# Side-chain replacements in an antibody Fv directed at a sulfur carrier protein

The target was the molybdopterin synthase sulfur carrier subunit from Alphaproteobacteria.

Target sequence: MVKVYLWSGLRSLTDGKEAVDIEASNIREVLDGLQNAYPELKAPIAAGVSVAVDGKIISSDLTTSVSEESEIYLMQKLRGG

Starting Fv, numbered sequentially along each chain: VH: EVQLVQSGAEVKKPGESLKISCKGSGYTSTLKSVGWVRQMPGKGLEWMGIIYLGRSNIRYSPSFQGQVTISADKSITTAYLQWSSLKASDTAMYYCARTGHFGFGGFGHWGQGTLVTVSS VL: DIVMTQTPLSSPVTLGQPASISCRSSQSLLDSDGFTFFYWLQQRPGQPPRLLIYEISERASGVPDRFSGSGAGTDFTLKISRVEAEDVGVYYCMQVSETGTTFGGGTKVEIK

Co-folded model of the target and the binder:
Amino acid sequence: MVKVYLWSGLRSLTDGKEAVDIEASNIREVLDGLQNAYPELKAPIAAGVSVAVDGKIISSDLTTSVSEESEIYLMQKLRGG
Amino acid sequence: EVQLVQSGAEVKKPGESLKISCKGSGYTSTLKSVGWVRQMPGKGLEWMGIIYLGRSNIRYSPSFQGQVTISADKSITTAYLQWSSLKASDTAMYYCARTGHFGFGGFGHWGQGTLVTVSS
Amino acid sequence: DIVMTQTPLSSPVTLGQPASISCRSSQSLLDSDGFTFFYWLQQRPGQPPRLLIYEISERASGVPDRFSGSGAGTDFTLKISRVEAEDVGVYYCMQVSETGTTFGGGTKVEIK
Repeated sequence: MVKVYLWSGLRSLTDGKEAVDIEASNIREVLDGLQNAYPELKAPIAAGVSVAVDGKIISSDLTTSVSEESEIYLMQKLRGG
Repeated sequence: EVQLVQSGAEVKKPGESLKISCKGSGYTSTLKSVGWVRQMPGKGLEWMGIIYLGRSNIRYSPSFQGQVTISADKSITTAYLQWSSLKASDTAMYYCARTGHFGFGGFGHWGQGTLVTVSS
Repeated sequence: DIVMTQTPLSSPVTLGQPASISCRSSQSLLDSDGFTFFYWLQQRPGQPPRLLIYEISERASGVPDRFSGSGAGTDFTLKISRVEAEDVGVYYCMQVSETGTTFGGGTKVEIK
């Protein structure tokens, strides 16, 4: 289980939770697990997300590994204005 | 909830080495990162750097790169800040802090501080 | 380096009256994805800092609703609607970016 913290703009899509636990070992599995657990995240994730792992924003390498010791933030650009 | 407990006050002379500690304690072993902040007497806060325990990666403020060493021992949930040769200008309060659900880089929990006094 | 400039340096306030603290950054804190990593801290006399506000306007756990944050881009504000004796202390703004973390110089709030 990894703990994924959510930017405040995403919390309404996760039953108001500030963090969720997901079974995953890399970023792809984190995103897949989030969408499976919270279907309303599918649209924001499809539109594009920013993921930070241990203080580093991961732009493209979804195979980047994660563990239960990883500090993970999911951030979404949800609007054009 | 994690509490951060820092080592006690230090009185040192210029040129001496020093290693101070910040231990995560209480009800969880989920300490994932520890940042260090300096506050010189009567002055504001200065970010020194951060260590991420999972990957043991360290980030230093440019002002502190090469001036101090940040490290950790994950087996005892403890982070360290150390100097190889103290200067009088290192006299300050040193805080450790960790992030949590307060967003990227938000320091939601702080240690009590370690006062370091360096004088001839 | 992003420089954070706070005004005023000192804010003497009559008990029960509002206080307002400004923080200006040397460059926009709005990132390319529309996020801003901006925070307010409180340091009471003789105590470590504590987090008051994160994500510009979100109150940390246990922070009373008399504290509110606002702003965007380069200009941010912390307001205390009715200052209480326990609000005496120094308030710091803080930003986080890829180049690192920087703090404002602090604003001392005191009862006059």

All structures were computed rather than measured, and every effect on binding is a prediction drawn from them.

(1) The first variant combined light-chain F37Y, Y54R and E55R. Phe37 in CDR-L1 had rested against target Trp7 and Met75, framework Tyr54 had hydrogen-bonded to target Arg11, and Glu55 in CDR-L2 had contacted target Trp7 and hydrogen-bonded to Ser8. The set was predicted to be severely damaging, and the starting Fv remained the working design. No reliable pose emerged. Two new arginines near target Arg11 may have caused repulsion.

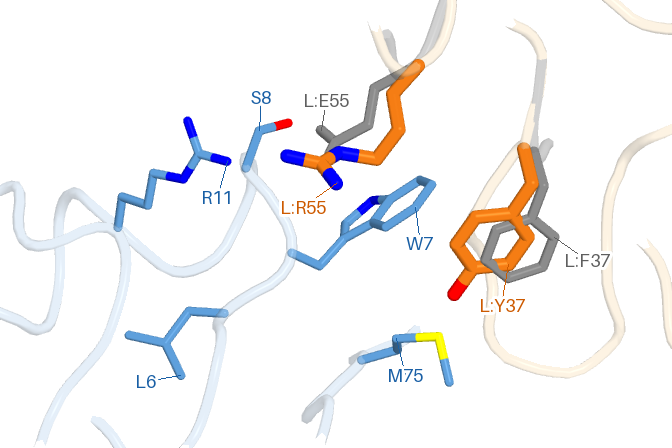
Light-chain E55R and F37Y overlaid on the earlier pose near target Trp7, Ser8, Arg11 and Met75, with old side chains gray, new ones orange and target residues blue. These views use one predicted model apiece and draw its polar contacts as dashes; a bond that most other predictions lack is treated as absent in the text.

(2) Heavy-chain R59S and H101L replaced a CDR-H2 arginine that bonded to the backbone of target Gly55 and a CDR-H3 histidine that lay against target Tyr5. This variant ranked far lower and was dropped. It could not be placed confidently on the target. Serine's short reach or the loss of the histidine ring could have been responsible.

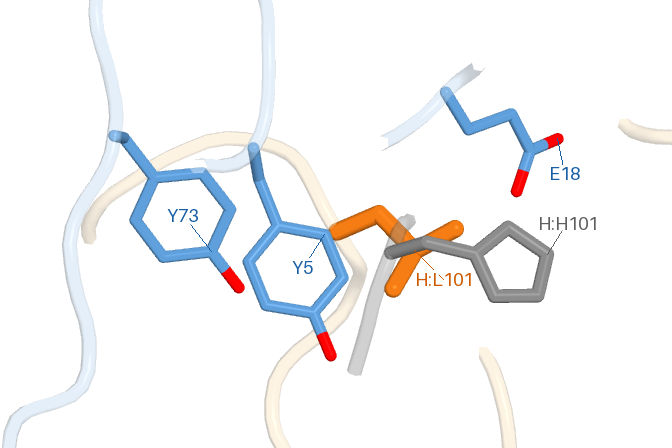
Heavy-chain H101L with target Tyr5, Glu18 and Tyr73.

(3) Heavy-chain G103N was paired with light-chain D33S. The backbone of Gly103 in CDR-H3 had hydrogen-bonded to target Tyr73, while Asp33 in CDR-L1 had bonded to target Ser50 and contacted Lys77. The variant was predicted to bind more weakly and was set aside. Both new residues only grazed those partners. Serine was perhaps too short, and asparagine may have disturbed a backbone shape that glycine allowed.

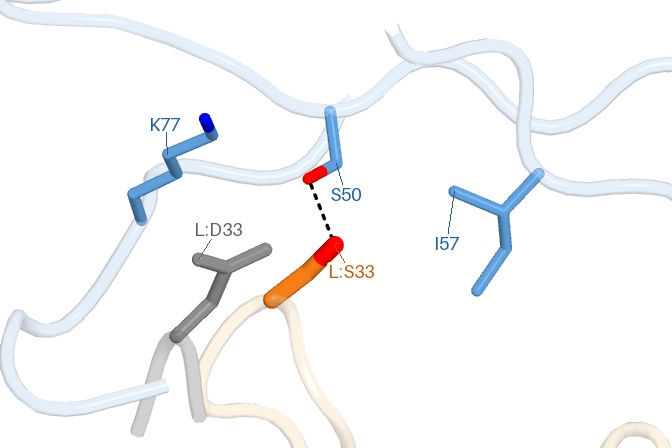
Light-chain D33S with target Ser50, Ile57 and Lys77.

(4) Heavy-chain T99H altered a CDR-H3 threonine hydrogen-bonded to target Glu71, and light-chain E55Q neutralized the glutamate beside target Trp7 and Ser8. Together they were predicted to destabilize the complex greatly, and neither was kept. Without a dependable pose, crowding by the histidine ring could not be distinguished from weaker bonding by glutamine.

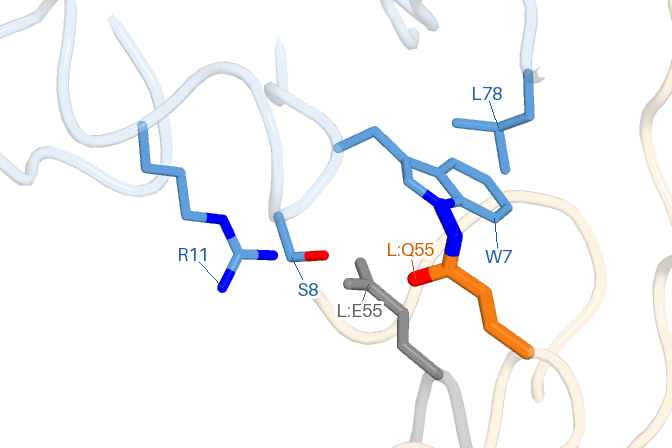
Light-chain E55Q with target Trp7, Ser8 and Arg11.

(5) Heavy-chain G54A in CDR-H2 accompanied light-chain F35N in CDR-L1. Gly54 had scarcely reached target Glu69, whereas Phe35 had covered target Trp7, Met75, Gln76 and Lys77. The modelled interface improved, and this became the working design. Ala54 settled against target Glu69, Asn35 made only glancing contacts, and light-chain Asp33 gained a backbone-to-backbone hydrogen bond with target Leu78. The added methyl group may have filled a gap, while removing the ring may have let the two backbones approach.

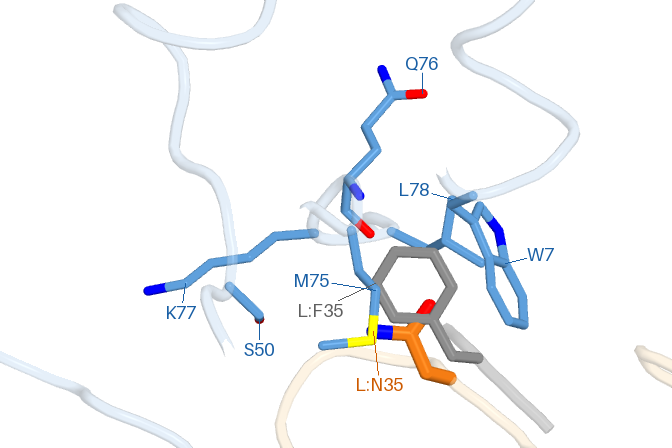
Light-chain F35N with target Trp7, Met75, Gln76, Lys77 and Leu78.

(6) The next replacements were heavy-chain T28D and T99K. Thr28 in CDR-H1 had no persistent target contact, and Thr99 by then hydrogen-bonded to target Glu71 and Tyr73. The pair was predicted to be advantageous and was carried forward. Lys99 lay along both target residues and formed a salt bridge with Glu71, while Asp28 remained unengaged. The new charge pair plausibly outweighed two losses, a backbone bond from heavy-chain His101 to target Arg11 and the contact of light-chain Glu55 with target Trp7.

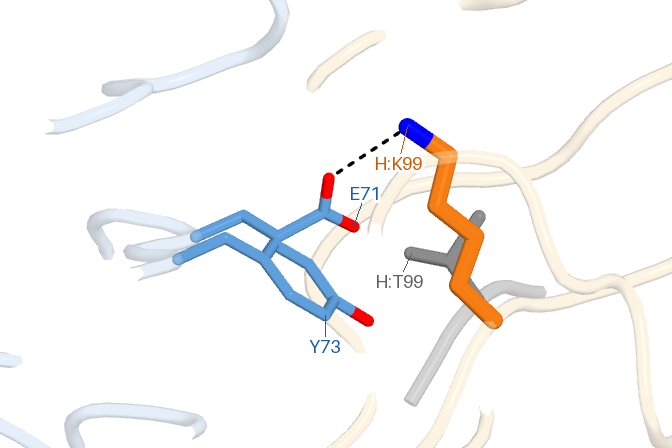
Heavy-chain T99K with target Glu71 and Tyr73.

(7) Heavy-chain K32R and L53T followed. Lys32 in CDR-H1 had bonded to the backbone of target Glu68 and stretched across Glu69, Ser70 and Glu71, while Leu53 in CDR-H2 had no steady partner. Predicted to bind more tightly, the variant became the working design. Arg32 kept those contacts and also reached target Lys3, despite their like charges. Thr53 hydrogen-bonded to target Glu69, and heavy-chain Asp28 gained a salt bridge with target Lys3. These polar links apparently compensated for heavy-chain Lys74 losing its salt bridge to target Glu69 and heavy-chain Phe104 leaving target Ile57.

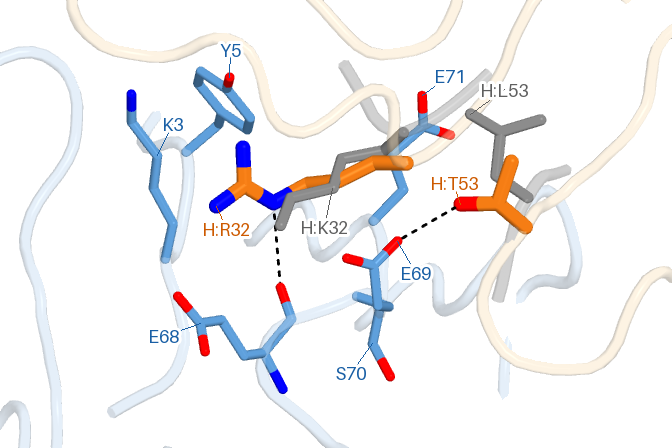
Heavy-chain K32R and L53T with target Lys3 and Glu68 through Glu71.

(8) Heavy-chain R32E reversed the charge lying between target Lys3 and the Glu68 to Glu71 segment, and light-chain G34L enlarged a CDR-L1 glycine that brushed target Leu78 and Arg79. The modelled interface deteriorated sharply, so both were discarded. Glu32 contacted target Tyr5 and Glu71 but lost the bond to Glu68, and Leu34 found no lasting partner. Hydrogen bonds to target Glu69 and Ser50 also vanished. Repulsion from the acidic segment was a likely contributor.

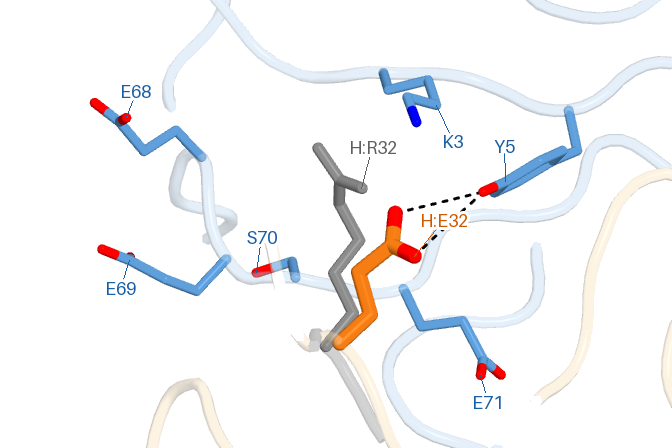
Heavy-chain R32E with target Lys3, Tyr5 and Glu68 through Glu71.

(9) Heavy-chain Y52I came with light-chain S32A. Tyr52 in CDR-H2 had lain over target Asp54 and Gly55, and Ser32 in CDR-L1 had only skimmed target Arg79. The variant ranked much lower and was not retained. Its pose was uncertain, but a branched side chain may have substituted poorly for a flat ring against the backbone exposed at a glycine.

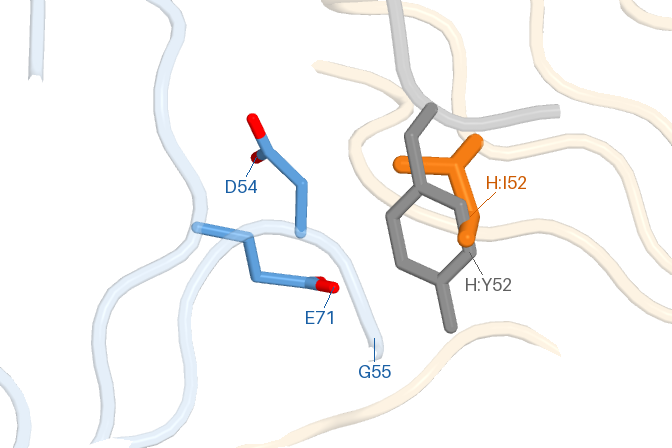
Heavy-chain Y52I with target Asp54, Gly55 and Glu71.

(10) In CDR-H1, heavy-chain R32H and S33T changed the arginine spanning target Glu68 to Glu71 and the serine hydrogen-bonded to target Glu71. They were predicted to be highly damaging, leaving the working design unchanged. No trustworthy pose was obtained. Histidine, shorter than arginine and mostly neutral, probably suited the acidic surface less well, and threonine's extra methyl may have added crowding.

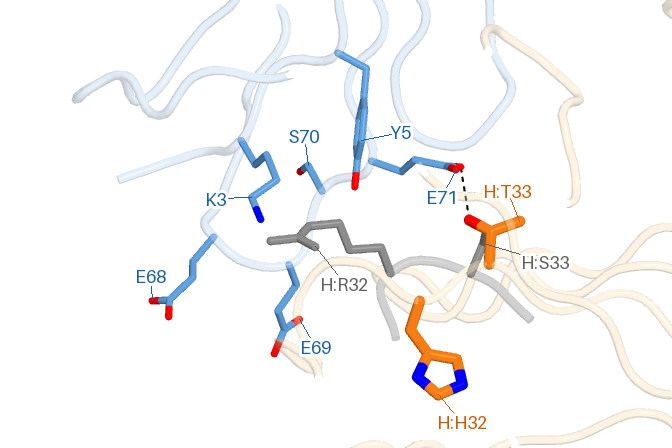
Heavy-chain R32H and S33T with target Lys3 and Glu68 through Glu71.

(11) Heavy-chain T30L in CDR-H1 was combined with light-chain E58D in CDR-L2. Thr30 had lightly touched target Glu68 and Glu69, as Glu58 had target Ser8. The replacements were predicted to be tolerated, with about the same rank, and were not adopted. Leu30 leaned on target Glu68, and Asp58 stayed marginal. A nonpolar contact with a charged residue presumably offered little.

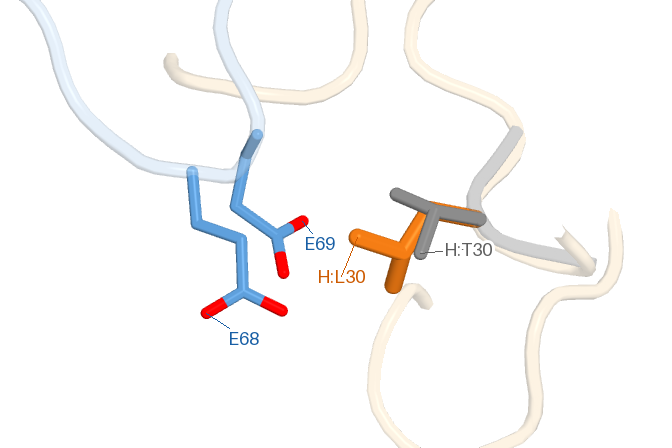
Heavy-chain T30L with target Glu68 and Glu69.

(12) Heavy-chain Y52R and G103Y replaced the ring over target Asp54 and Gly55 and a glycine now in faint contact with target Tyr73. Much weaker binding was predicted, and the variant was abandoned. Modelling gave no convincing pose, so there was no evidence that arginine paired with target Asp54. Either losing the CDR-H2 ring or adding bulk to CDR-H3 could have spoiled the fit.

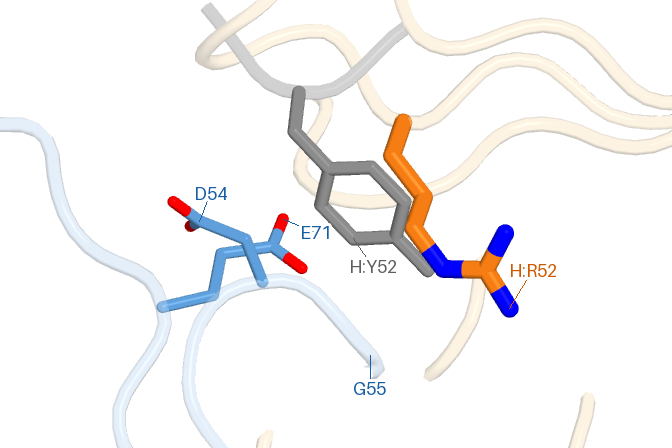
Heavy-chain Y52R with target Asp54, Gly55 and Glu71.

(13) Heavy-chain D28N and T53S modified the aspartate salt-bridged to target Lys3 and the threonine hydrogen-bonded to target Glu69. The variant ranked lower and was not kept. Both interactions faded to slight contacts, although light-chain Phe37 gained contact with target Ile57. Asparagine lacked the charge for a salt bridge, and threonine's methyl group may have helped to orient its hydroxyl.

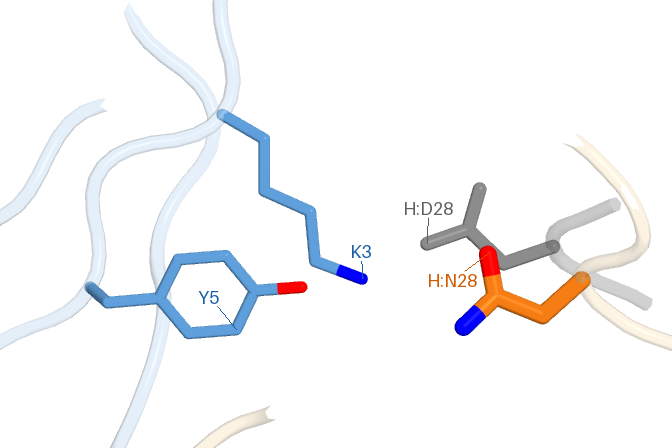
Heavy-chain D28N with target Lys3 and Tyr5.

(14) This variant carried heavy-chain R59K and G100H with light-chain G34W. Arg59 had bonded to the backbone of target Gly55, Gly100 in CDR-H3 had bonded through its own backbone to target Tyr73, and Gly34 had grazed target Leu78 and Arg79. The combination was predicted to destabilize the complex and was dropped. Lys59 lost its bond, His100 kept the backbone bond, and Trp34 met target Ile57. Light-chain contacts with target Ser8 grew, but heavy-chain Thr53 lost its bond to target Glu69 and heavy-chain Lys99 its packing against target Tyr73. The light-chain gains seemingly failed to offset the heavy-chain losses.

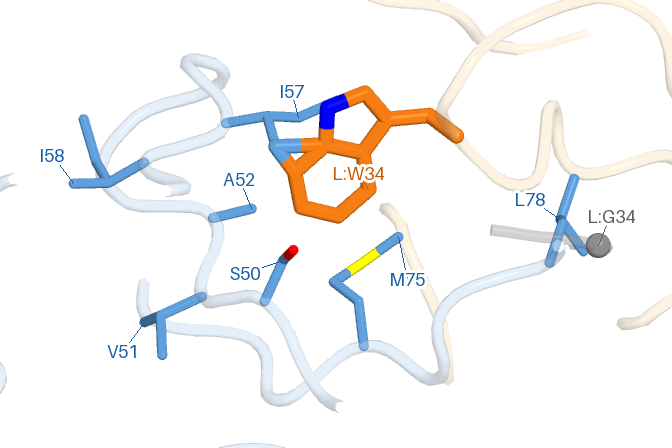
Light-chain G34W, with the old binder overlaid on the new pose, near target Ser50, Ile57, Met75 and Leu78.

(15) Heavy-chain T30Y was joined by light-chain D31H and D33N, both in CDR-L1. Thr30 had been marginal at target Glu68 and Glu69, as had Asp31 at target Ile57. Asp33 had contacted target Lys77 and bonded to Ser50 and the backbones of Leu78 and Arg79. The set was predicted to stabilize the complex and entered the working design. Tyr30 lay against both target glutamates and hydrogen-bonded to Glu68, His31 rested on target Ile57, and Asn33 preserved the bonds to target Ser50 and Leu78. Heavy-chain Lys74 and Phe104 recovered their interactions with target Glu69 and Ile57, respectively, while heavy-chain Arg32 lost some packing. The polar rings probably bridged gaps that the shorter residues had left open, though no replacement was tested alone.

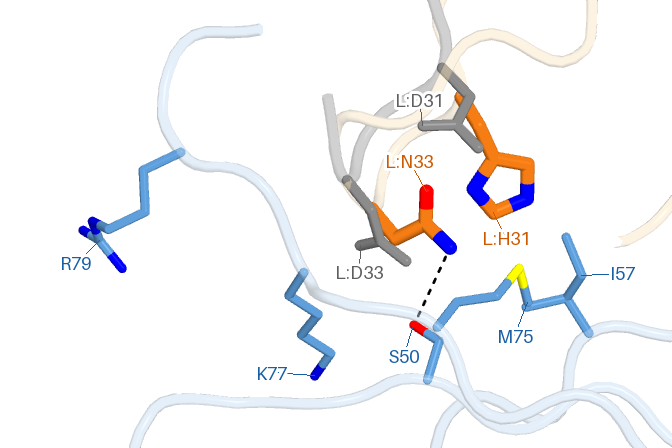
Light-chain D33N and D31H with target Ser50, Ile57, Lys77 and Arg79.

(16) Heavy-chain R32L and F104R came next. Arg32 had contacted target Lys3 and Glu71 and bonded to the backbones of Glu68 and Ser70, while Phe104 in CDR-H3 had covered target Ala52, Gly55 and Ile57. The variant ranked far below the working design, which was retained. No reliable pose was found. Leucine could not supply arginine's hydrogen bonds, and a charge was probably ill suited to the nonpolar patch.

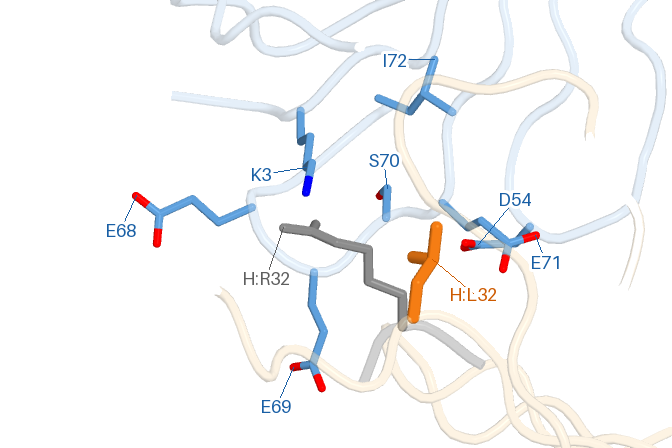
Heavy-chain R32L overlaid on the earlier pose near target Lys3 and Glu68 through Glu71.

(17) Heavy-chain Y52H was paired with light-chain N35V. Tyr52 had still covered target Asp54 and Gly55, and Asn35 now bonded to the backbone of target Gln76 and contacted Leu78. The modelled interface deteriorated markedly, and neither replacement was kept. His52 retained tyrosine's partners, but Val35 only brushed target Met75 and Gln76. Heavy-chain Arg55 gained bonds to target Asp54 and Ser65, whereas heavy-chain Thr53 and Phe104 disengaged from target Glu69 and Ile57, respectively. Loss of the asparagine amide, a shift in CDR-H2, or both may have been responsible.

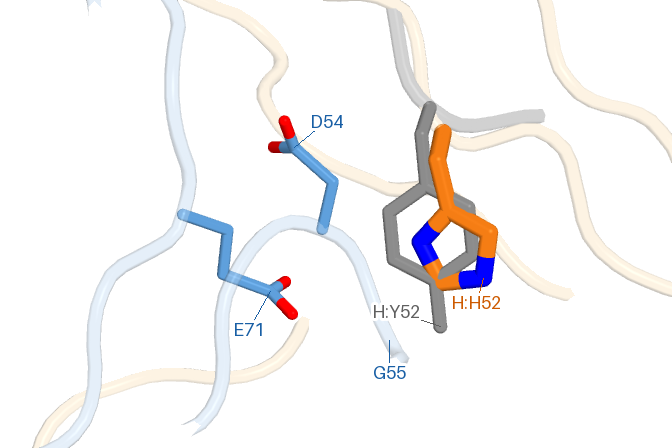
Heavy-chain Y52H with target Asp54, Gly55 and Glu71.

The best design overall was variant 15, which ranked far higher than the starting Fv and had a confidently predicted interface. It carried heavy-chain T28D, T30Y, K32R, L53T, G54A and T99K, with light-chain D31H, D33N and F35N.

Final sequence: VH: EVQLVQSGAEVKKPGESLKISCKGSGYDSYLRSVGWVRQMPGKGLEWMGIIYTARSNIRYSPSFQGQVTISADKSITTAYLQWSSLKASDTAMYYCARKGHFGFGGFGHWGQGTLVTVSS VL: DIVMTQTPLSSPVTLGQPASISCRSSQSLLHSNGNTFFYWLQQRPGQPPRLLIYEISERASGVPDRFSGSGAGTDFTLKISRVEAEDVGVYYCMQVSETGTTFGGGTKVEIK

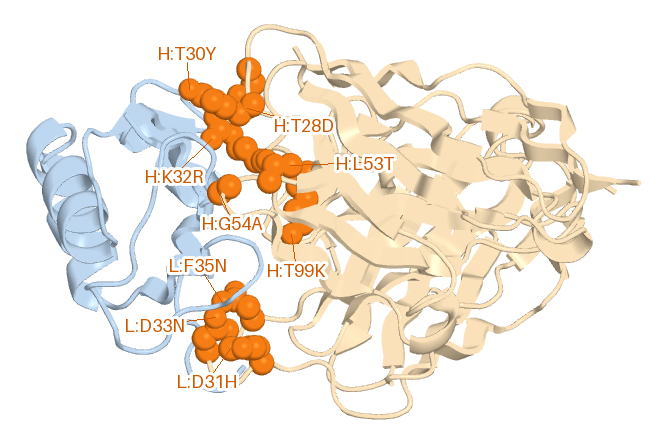
The final complex, with the target pale blue, the binder pale orange and side chains that differ from the start shown as orange spheres.

Because replacements were made in groups, the preferences of single positions remained inferences. Along the acidic target segment from Glu68 to Glu71, the predictions favored long, positive side chains and hydroxyl groups, supplied by heavy-chain Arg32, Lys99 and framework Lys74 together with Tyr30, Ser33 and Thr53. Heavy-chain Ala54 added a small packing group, and heavy-chain Asp28 complemented target Lys3. Over the target surface from Ala52 to Ile57, they favored the rings of heavy-chain Tyr52 and Phe104 and light-chain His31 and Phe37. Near target Ser50, Gln76 and Leu78, they favored compact polar residues, light-chain Asn33 and Asn35, both of which bonded to the target backbone.

The predictions disfavored variants that removed the positive charge at heavy-chain position 32, replaced heavy-chain Tyr52, Arg59 or Phe104, enlarged heavy-chain Gly103 or light-chain Gly34, or removed the charge of light-chain Glu55. Even conservative replacements accompanied lower ranks when a salt bridge or hydrogen bond was lost, and added contact did not by itself ensure tighter predicted binding.